A loop glutamate stood out on this face of the Gemella ribosomal protein eL8/eL30/eS12/Gadd45 domain-containing protein, with the starting nanobody's CDR2 gathered around it. The variants below were ranked one after another, each against the best so far, the current lead. Every structure was predicted, and every verdict on binding was computed from those models rather than measured.

Target sequence: MIKAYNLLGLMQRAGKLITGEDLITKNLKNNKIKLLVIAEDCGMNTKKKLTDKANFYNVQCIEFSTIENISIAIGRDNRVAVGITDDGFIKKFKQLLEEGGKQ

Starting nanobody: QVQLVESGGGMVQPGGSLRLSCAASGFTFVLYAMSWVRRAPGKGPEWVSYISSMSYRSLYADSVKGRFTISRDNAKNTLYLQMNSLKPEDTALYYCARANTDPDNLDYWGQGTQVTVSS

Co-folded model of the target and the binder:
Amino acid sequence: MIKAYNLLGLMQRAGKLITGEDLITKNLKNNKIKLLVIAEDCGMNTKKKLTDKANFYNVQCIEFSTIENISIAIGRDNRVAVGITDDGFIKKFKQLLEEGGKQ
Amino acid sequence: QVQLVESGGGMVQPGGSLRLSCAASGFTFVLYAMSWVRRAPGKGPEWVSYISSMSYRSLYADSVKGRFTISRDNAKNTLYLQMNSLKPEDTALYYCARANTDPDNLDYWGQGTQVTVSS
């Protein structure tokens, strides 16, 4: 899993992550976000709201890790979710998660 | 094709224990939260328990708190439900179900495994 956190940090530095509930909503609408990643310990009302929006705009949504670990990985505070805008990064991220799960 | 196959059901006396398993295939298991749902004879489905993708959060119906424990093994693509201190009202067909990030939205279900608690 450390490689997945490092990849999130790289995505952030490359300008390929969108964070913040309002910006995530805007960029789901404009189809910039291609995968929505929600912290597993996100509050249930917020998680449902974000999931429903992602589904409405046909954007895949997955759970990953915690608010704390995601926030540390991208150098921010209290980030409950991140939107990934780049398909290449998404493919690598999913690959890292699958490899980590099979250990 | 998504497949969920439950096992471990059976007949047990009140106060007994069972461990249910659910073998998952046809999808990347680690990306999805999972739930157990049960259906007692003549009743609608009742949500039992939920576990997040990497087990950072587990939730239980009040009726099973302290008696049931949900867990998962992402390396084996398997979901578990440890059921202790079983009561006759736990008698039901138990289903494994895949959740997305919304625990109220269960998109794929298994065939179920029967649990019968009788004296």
């Amino acid at each position: 899993m450390i490689k997945a956190y490092n990849l999130l940090g790289l995505m952030q530095r490359a300008g390929k992550l969108i964070t913040g509930e309002d910006l995530i909503t805007k960029n789901l609408k404009n189809n910039k976000i291609k995968l929505l990643v929600i912290a597993e310990d996100c509050g249930m009302n917020t998680k449902k709201k974000l999931t429903d929006k992602a589904n409405f705009y046909n954007v895949q949504c997955i759970e990953f890790s915690t608010i704390e670990n995601i926030s540390i990985a991208i150098g921010r505070d209290n980030r409950v979710a991140v939107g990934i805008t780049d398909d290449g990064f998404i493919k690598k991220f999913k690959q890292l998660l699958e490899e980590g799960g099979k250990q | 094709q998504v497949q969920l196959v439950e096992s471990g059901g059976g007949m047990v006396q009140p106060g007994g224990s069972l461990r249910l398993s659910c073998a998952a295939s046809g999808f990347t298991f680690v990306l999805y939260a999972m739930s157990w749902v049960r259906r007692a004879p003549g009743k609608g489905p009742e949500w039992v328990s939920y576990i997040s993708s990497m087990s950072y959060r587990s939730l239980y119906a009040d009726s099973v708190k302290g008696r049931f424990t949900i867990s998962r093994d992402n390396a084996k693509n398997t979901l578990y439900l440890q059921m202790n201190s079983l009561k006759p009202e736990d008698t039901a067909l138990y289903y494994c179900a895949r959740a997305n990030t919304d625990p109220d939205n269960l998109d794929y279900w298994g065939q179920g495994t029967q649990v019968t608690v009788s004296s």

Residues are numbered sequentially along each chain, without an antibody numbering scheme, which makes that glutamate Glu40. Nearby, CDR1 rested against the target's Ile62, Leu97 and Glu98, while CDR3 lay between the target helix carrying Lys47 and Thr51 and the strand carrying Cys61 and Glu63.

## Mutant 1: Leu31 and Tyr56

Methionine in place of Leu31, with threonine in place of Tyr56, was expected to reduce affinity sharply. Leu31 had leaned on the target's Ile62 and Leu97, and Tyr56 had covered its Glu40, Ser65 and Thr66. The mutant could not be placed reliably, so the loss of that broad ring was only a possible cause.

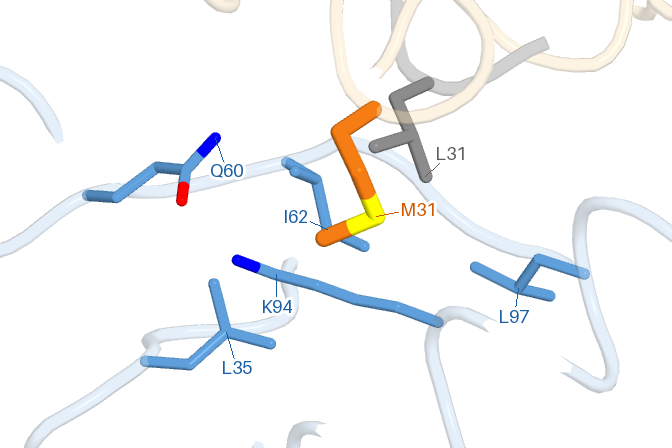
Methionine in place of Leu31 near target Ile62, Lys94 and Leu97, with the old side chain gray, the new one orange and target residues blue. Dashes in these pictures mark polar contacts in a single prediction; some don't hold up in repeat predictions, and the text doesn't count them.

## Mutant 2: Ser52 and Thr101

With lysine in place of Ser52 and leucine in place of Thr101, predicted affinity was lower. Ser52 had hydrogen-bonded to target Glu40, and Thr101 to target Thr51. No dependable pose emerged, though either longer side chain may have been hard to accommodate.

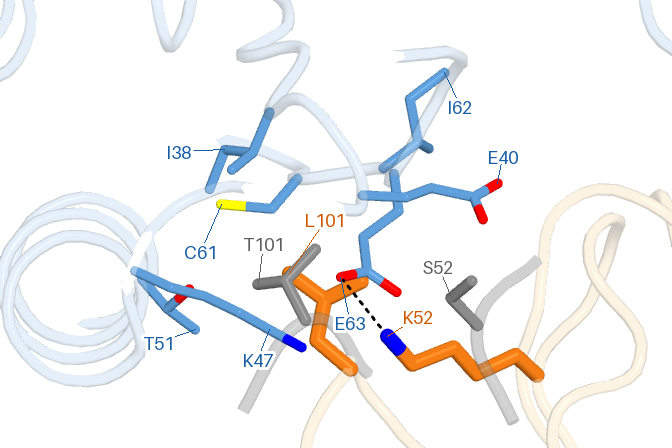
Lysine in place of Ser52 and leucine in place of Thr101, with target Glu40, Thr51 and Glu63.

## Mutant 3: Tyr56 and Leu59

Phenylalanine in place of Tyr56 and isoleucine in place of Leu59 left predicted affinity about the same. Phe56 kept the backbone hydrogen bond to target Glu40 and all of tyrosine's packing, suggesting that the hydroxyl was dispensable. Ile59 sat closer against target Met44, to no evident benefit. The starting design remained the current lead.

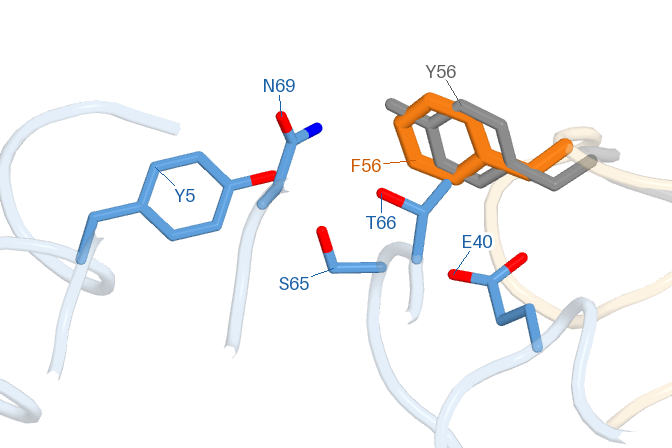
Phenylalanine in place of Tyr56, beside target Glu40, Ser65 and Thr66.

## Mutant 4: Met54 and Asp102

The mutant with phenylalanine in place of Met54 and arginine in place of Asp102 was predicted to bind much more tightly, and became the current lead. Phe54 retained methionine's contacts with the target's Met1, Glu40 and Phe64 and also reached its Leu97, plausibly filling a largely hydrophobic patch more fully.

Asp102 had formed a salt bridge with target Lys48 while lying near the like charge of target Asp52. Arginine reversed the arrangement, pairing with Asp52, lying along Lys48 despite their shared charge, and hydrogen-bonding to target Thr51. Either mutation, or both, could have driven the gain.

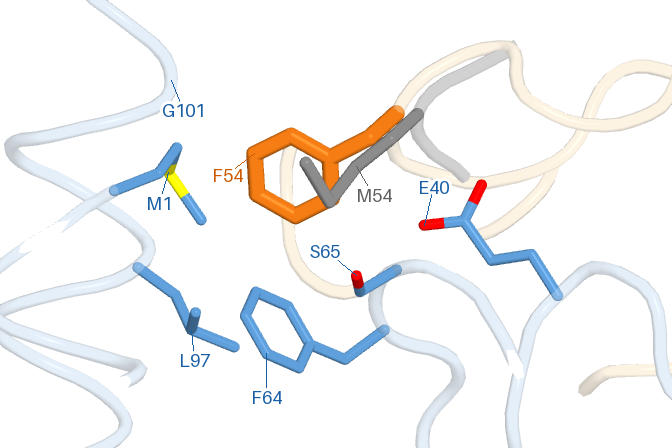
Phenylalanine in place of Met54, among target Met1, Glu40, Phe64 and Leu97.

## Mutant 5: Tyr56 and Thr101

Serine in place of Tyr56, together with histidine in place of Thr101, was expected to hurt badly. Ser56 added a hydrogen bond to target Glu40 but gave up the packing on target Ser65 and Thr66. His101 made hydrogen bonds to the target's Glu63 and Cys61 backbone, while binder Tyr50 lost its own to Glu63. The new polar contacts apparently could not repay these losses.

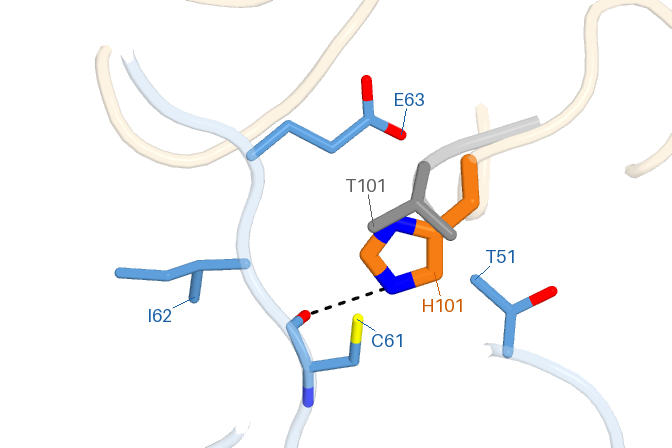
Histidine in place of Thr101, with target Thr51, Cys61, Ile62 and Glu63.

## Mutant 6: Arg57 and Thr101

Alanine in place of Arg57 and valine in place of Thr101 were together expected to enhance affinity, and both were carried forward. Valine has threonine's shape with a methyl for the hydroxyl. It kept the packing along the target's Cys61, Ile62 and Glu63 and extended it to Lys47 and Thr51, suggesting that this niche suited a compact nonpolar group. Ala57 gave up arginine's hydrogen bonds to the target backbone at Asp41 and Cys42, and its own effect could not be separated.

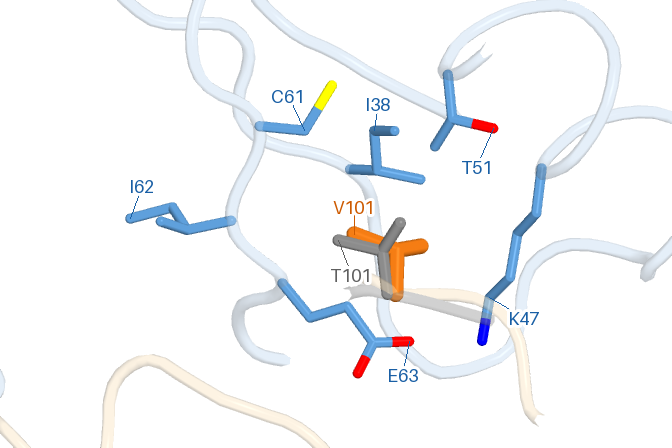
Valine in place of Thr101, among target Lys47, Thr51, Cys61, Ile62 and Glu63.

## Mutant 7: Leu31 and Ala57

Phenylalanine in place of Leu31, with valine in place of Ala57, was about level with the current lead by the score. The ring kept leucine's contacts and added target Glu98, while Val57 reached target Asp41. The extra contact brought no clear advantage, and neither mutation was kept.

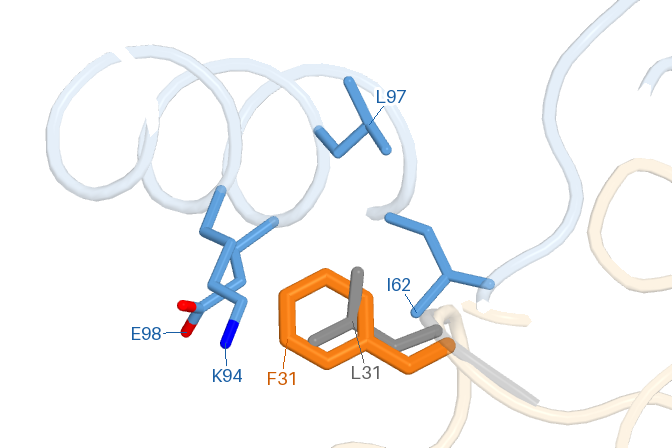
Phenylalanine in place of Leu31, near target Ile62, Lys94, Leu97 and Glu98.

## Mutant 8: Tyr56 and Pro103

Predicted affinity was far lower with lysine in place of Tyr56 and threonine in place of Pro103. Tyr56 had spanned the target's Glu40, Ser65 and Thr66, and Pro103 had rested on its Met44. Neither replacement held a consistent contact, even though lysine might have seemed a natural partner for Glu40.

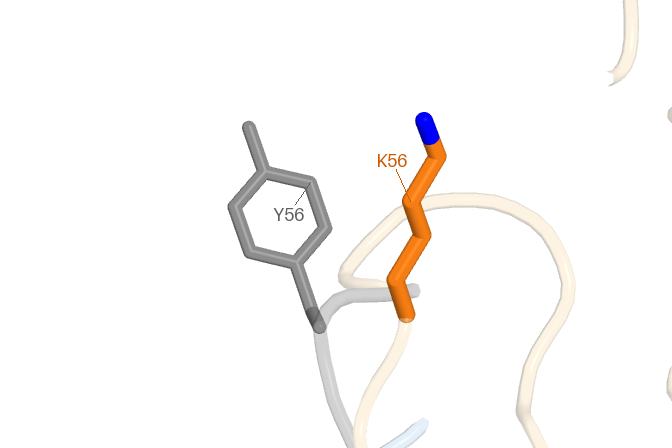
Lysine in place of Tyr56, with the earlier binder superimposed on the new pose.

## Mutant 9: Val30 and Ala33

Tryptophan in place of Val30 and aspartate in place of Ala33 gave a mutant that was far inferior by the score. Val30 had lain against target Glu98, and Ala33 had just grazed target Glu63. An acid beside that glutamate could have been repelled, but there was no trustworthy pose to confirm it.

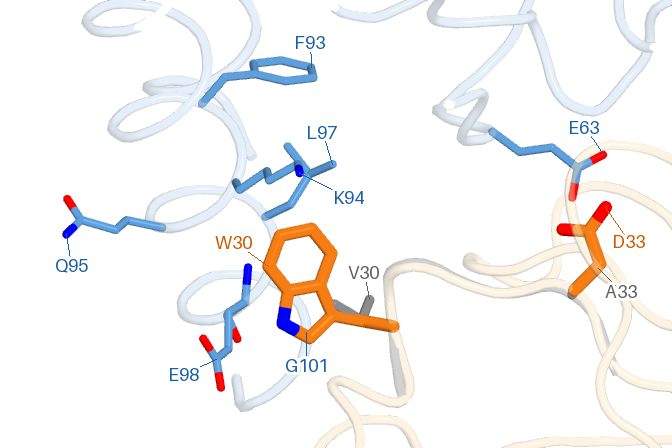
Tryptophan in place of Val30 and aspartate in place of Ala33, overlaid on the earlier design's pose near target Glu63, Leu97 and Glu98.

## Mutant 10: Phe54 and Val101

With histidine in place of Phe54 and tryptophan in place of Val101, the nanobody was predicted to bind much more weakly. Its position on the target was uncertain. Histidine may have been too polar for the patch around target Phe64 and Leu97, and tryptophan too large for valine's niche.

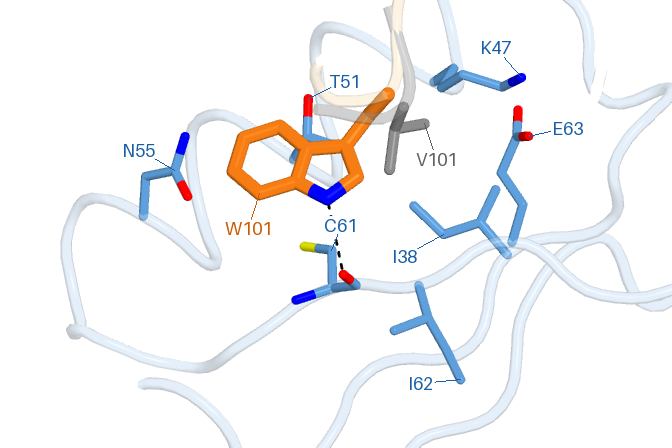
Tryptophan in place of Val101, with target Lys47, Thr51, Cys61 and Glu63.

## Mutant 11: Ser55 and Tyr56

Aspartate in place of Ser55, paired with leucine in place of Tyr56, was expected to reduce affinity greatly. Both positions lost their backbone hydrogen bonds to target Glu40, and leucine fell short of target Thr66. A negative charge near Glu40 and the missing ring could each have loosened CDR2.

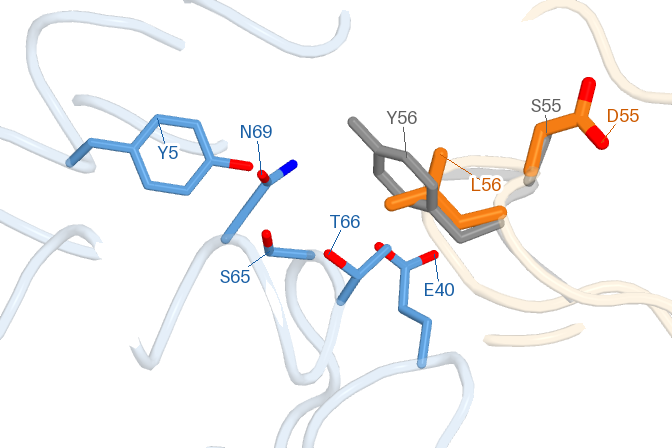
Aspartate in place of Ser55 and leucine in place of Tyr56, beside target Glu40, Ser65 and Thr66.

## Mutant 12: Ala33 and Tyr50

Glycine in place of Ala33, with phenylalanine in place of Tyr50, was expected to help, and this mutant became the current lead. Removing the hydroxyl cost hydrogen bonds to the target's Lys47 and Glu63, and both new residues only brushed Glu63. Binder Arg102 gained packing on target Thr51, but the contacts did not clearly explain the improvement.

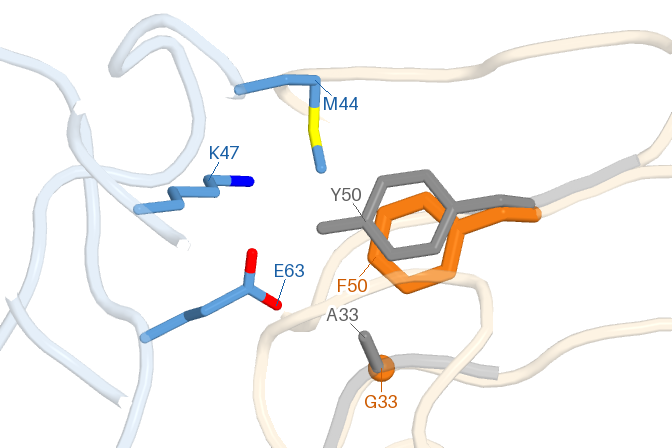
Glycine in place of Ala33 and phenylalanine in place of Tyr50, with target Met44, Lys47 and Glu63.

## Mutant 13: Val30 and Asn100

Tryptophan in place of both Val30 and Asn100 lowered predicted affinity. Trp30 settled onto the target's Leu97 and Glu98, which valine had only skimmed, while position 100 stayed peripheral. Meanwhile binder Thr28 lost its packing on Glu98, and binder Leu31 its packing on target Lys94 and Leu97, as though the large ring had displaced its neighbors.

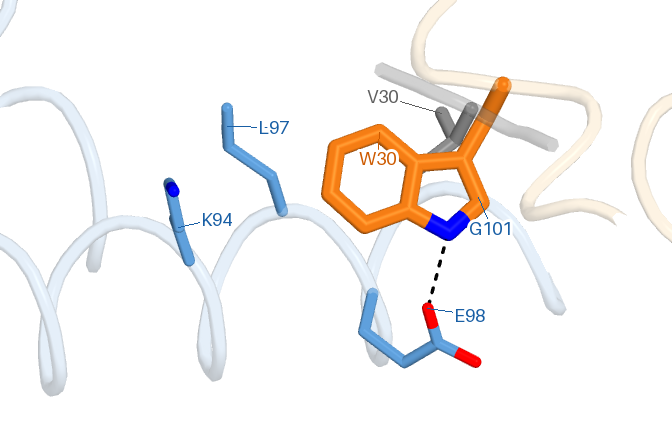
Tryptophan in place of Val30, near target Lys94, Leu97, Glu98 and Gly101.

## Mutant 14: Val101 and Arg102

Tyrosine in place of both Val101 and Arg102 was expected to hurt severely. Tyr101 reached target Asn55 but lost valine's packing on target Lys47, Ile62 and Glu63. Tyr102 made only glancing contact, without arginine's salt bridge to target Asp52 or hydrogen bond to target Thr51. Both changes probably disturbed the fit of CDR3.

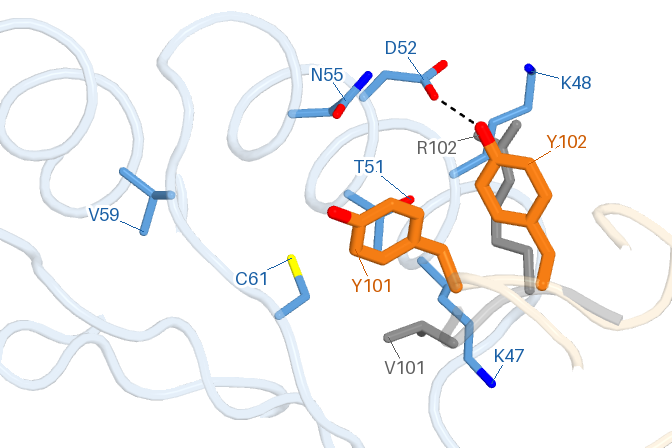
Tyrosine in place of Val101 and Arg102, with target Lys48, Thr51, Asp52, Asn55 and Cys61.

## Mutant 15: Asn100 and Val101

The mutant with methionine in place of both Asn100 and Val101 was inferior by the score. Met100 found no lasting partner, where asparagine had been marginal already. Met101 kept most of valine's contacts and reached target Ile38, while binder Arg102 traded packing on target Thr51 for Met44. The longer side chain may have nudged the loop, though the contacts gave no clear cause.

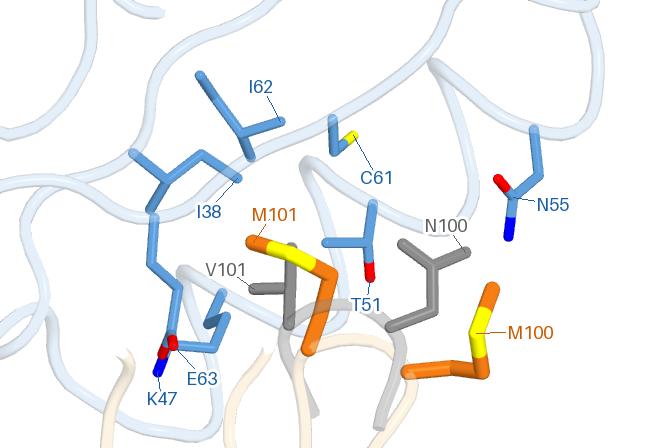
Methionine in place of Asn100 and Val101, with target Ile38, Thr51, Asn55 and Cys61.

## Mutant 16: Thr28 and Leu31

Glutamate in place of Thr28 and tryptophan in place of Leu31 left predicted affinity far lower. Where threonine had packed against target Glu98, glutamate brought a like charge, a plausible source of repulsion. Trp31 added target Ile62 and Glu98 to leucine's contacts, but binder Val101 lost its packing on target Glu63.

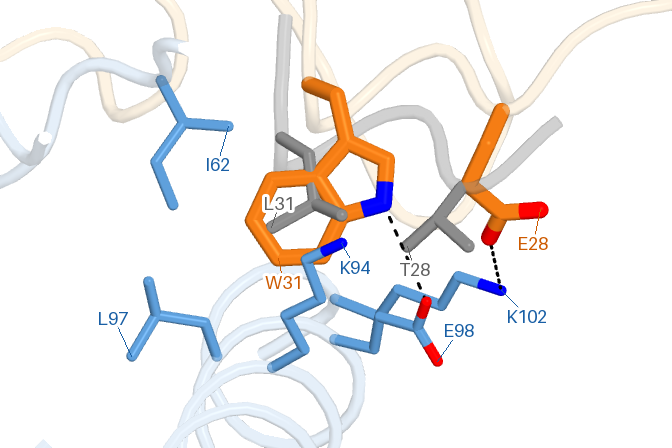
Glutamate in place of Thr28 and tryptophan in place of Leu31, near target Ile62, Leu97 and Glu98.

## What the predictions favored

Mutant 12 was the best design overall, with a confidently modelled interface and far higher predicted affinity than the start. It carried Phe54 and Arg102 from mutant 4, Ala57 and Val101 from mutant 6, and its own Gly33 and Phe50.

Final nanobody: QVQLVESGGGMVQPGGSLRLSCAASGFTFVLYGMSWVRRAPGKGPEWVSFISSFSYASLYADSVKGRFTISRDNAKNTLYLQMNSLKPEDTALYYCARANVRPDNLDYWGQGTQVTVSS

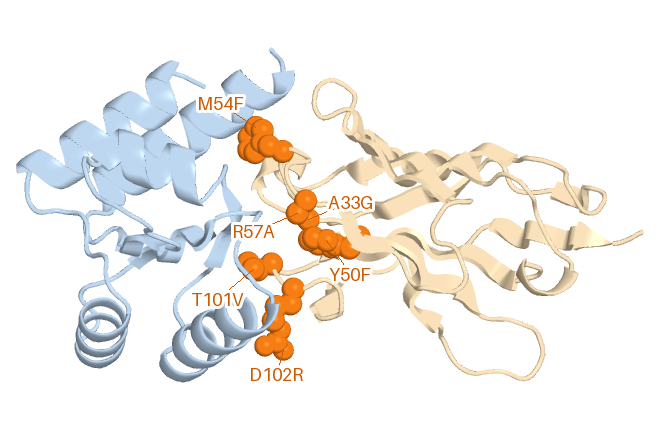
The whole final complex, with the target pale blue, the binder pale orange and side chains that differ from the start as orange spheres.

Because mutations came in pairs, the preferences of single positions remained inferences. In CDR2, the predictions favored small residues at 52 and 55 that preserved hydrogen bonding to target Glu40, a hydrophobic ring at 54 against target Phe64 and Leu97, and tyrosine or phenylalanine at 56 across target Ser65 and Thr66. In CDR3, they favored a compact valine at 101 between helix and strand, arginine at 102 to reach target Asp52 and Thr51, and proline at 103 on target Met44. In CDR1, Thr28 and Leu31 were enough, and added bulk brought no predicted gain.

The changes to avoid, by these predictions, were losing the binder's aromatic ring at 56, putting anything larger than valine at 101 or a tryptophan at 30, and placing acids at 28, 33 or 55, each close to one of the target's glutamates.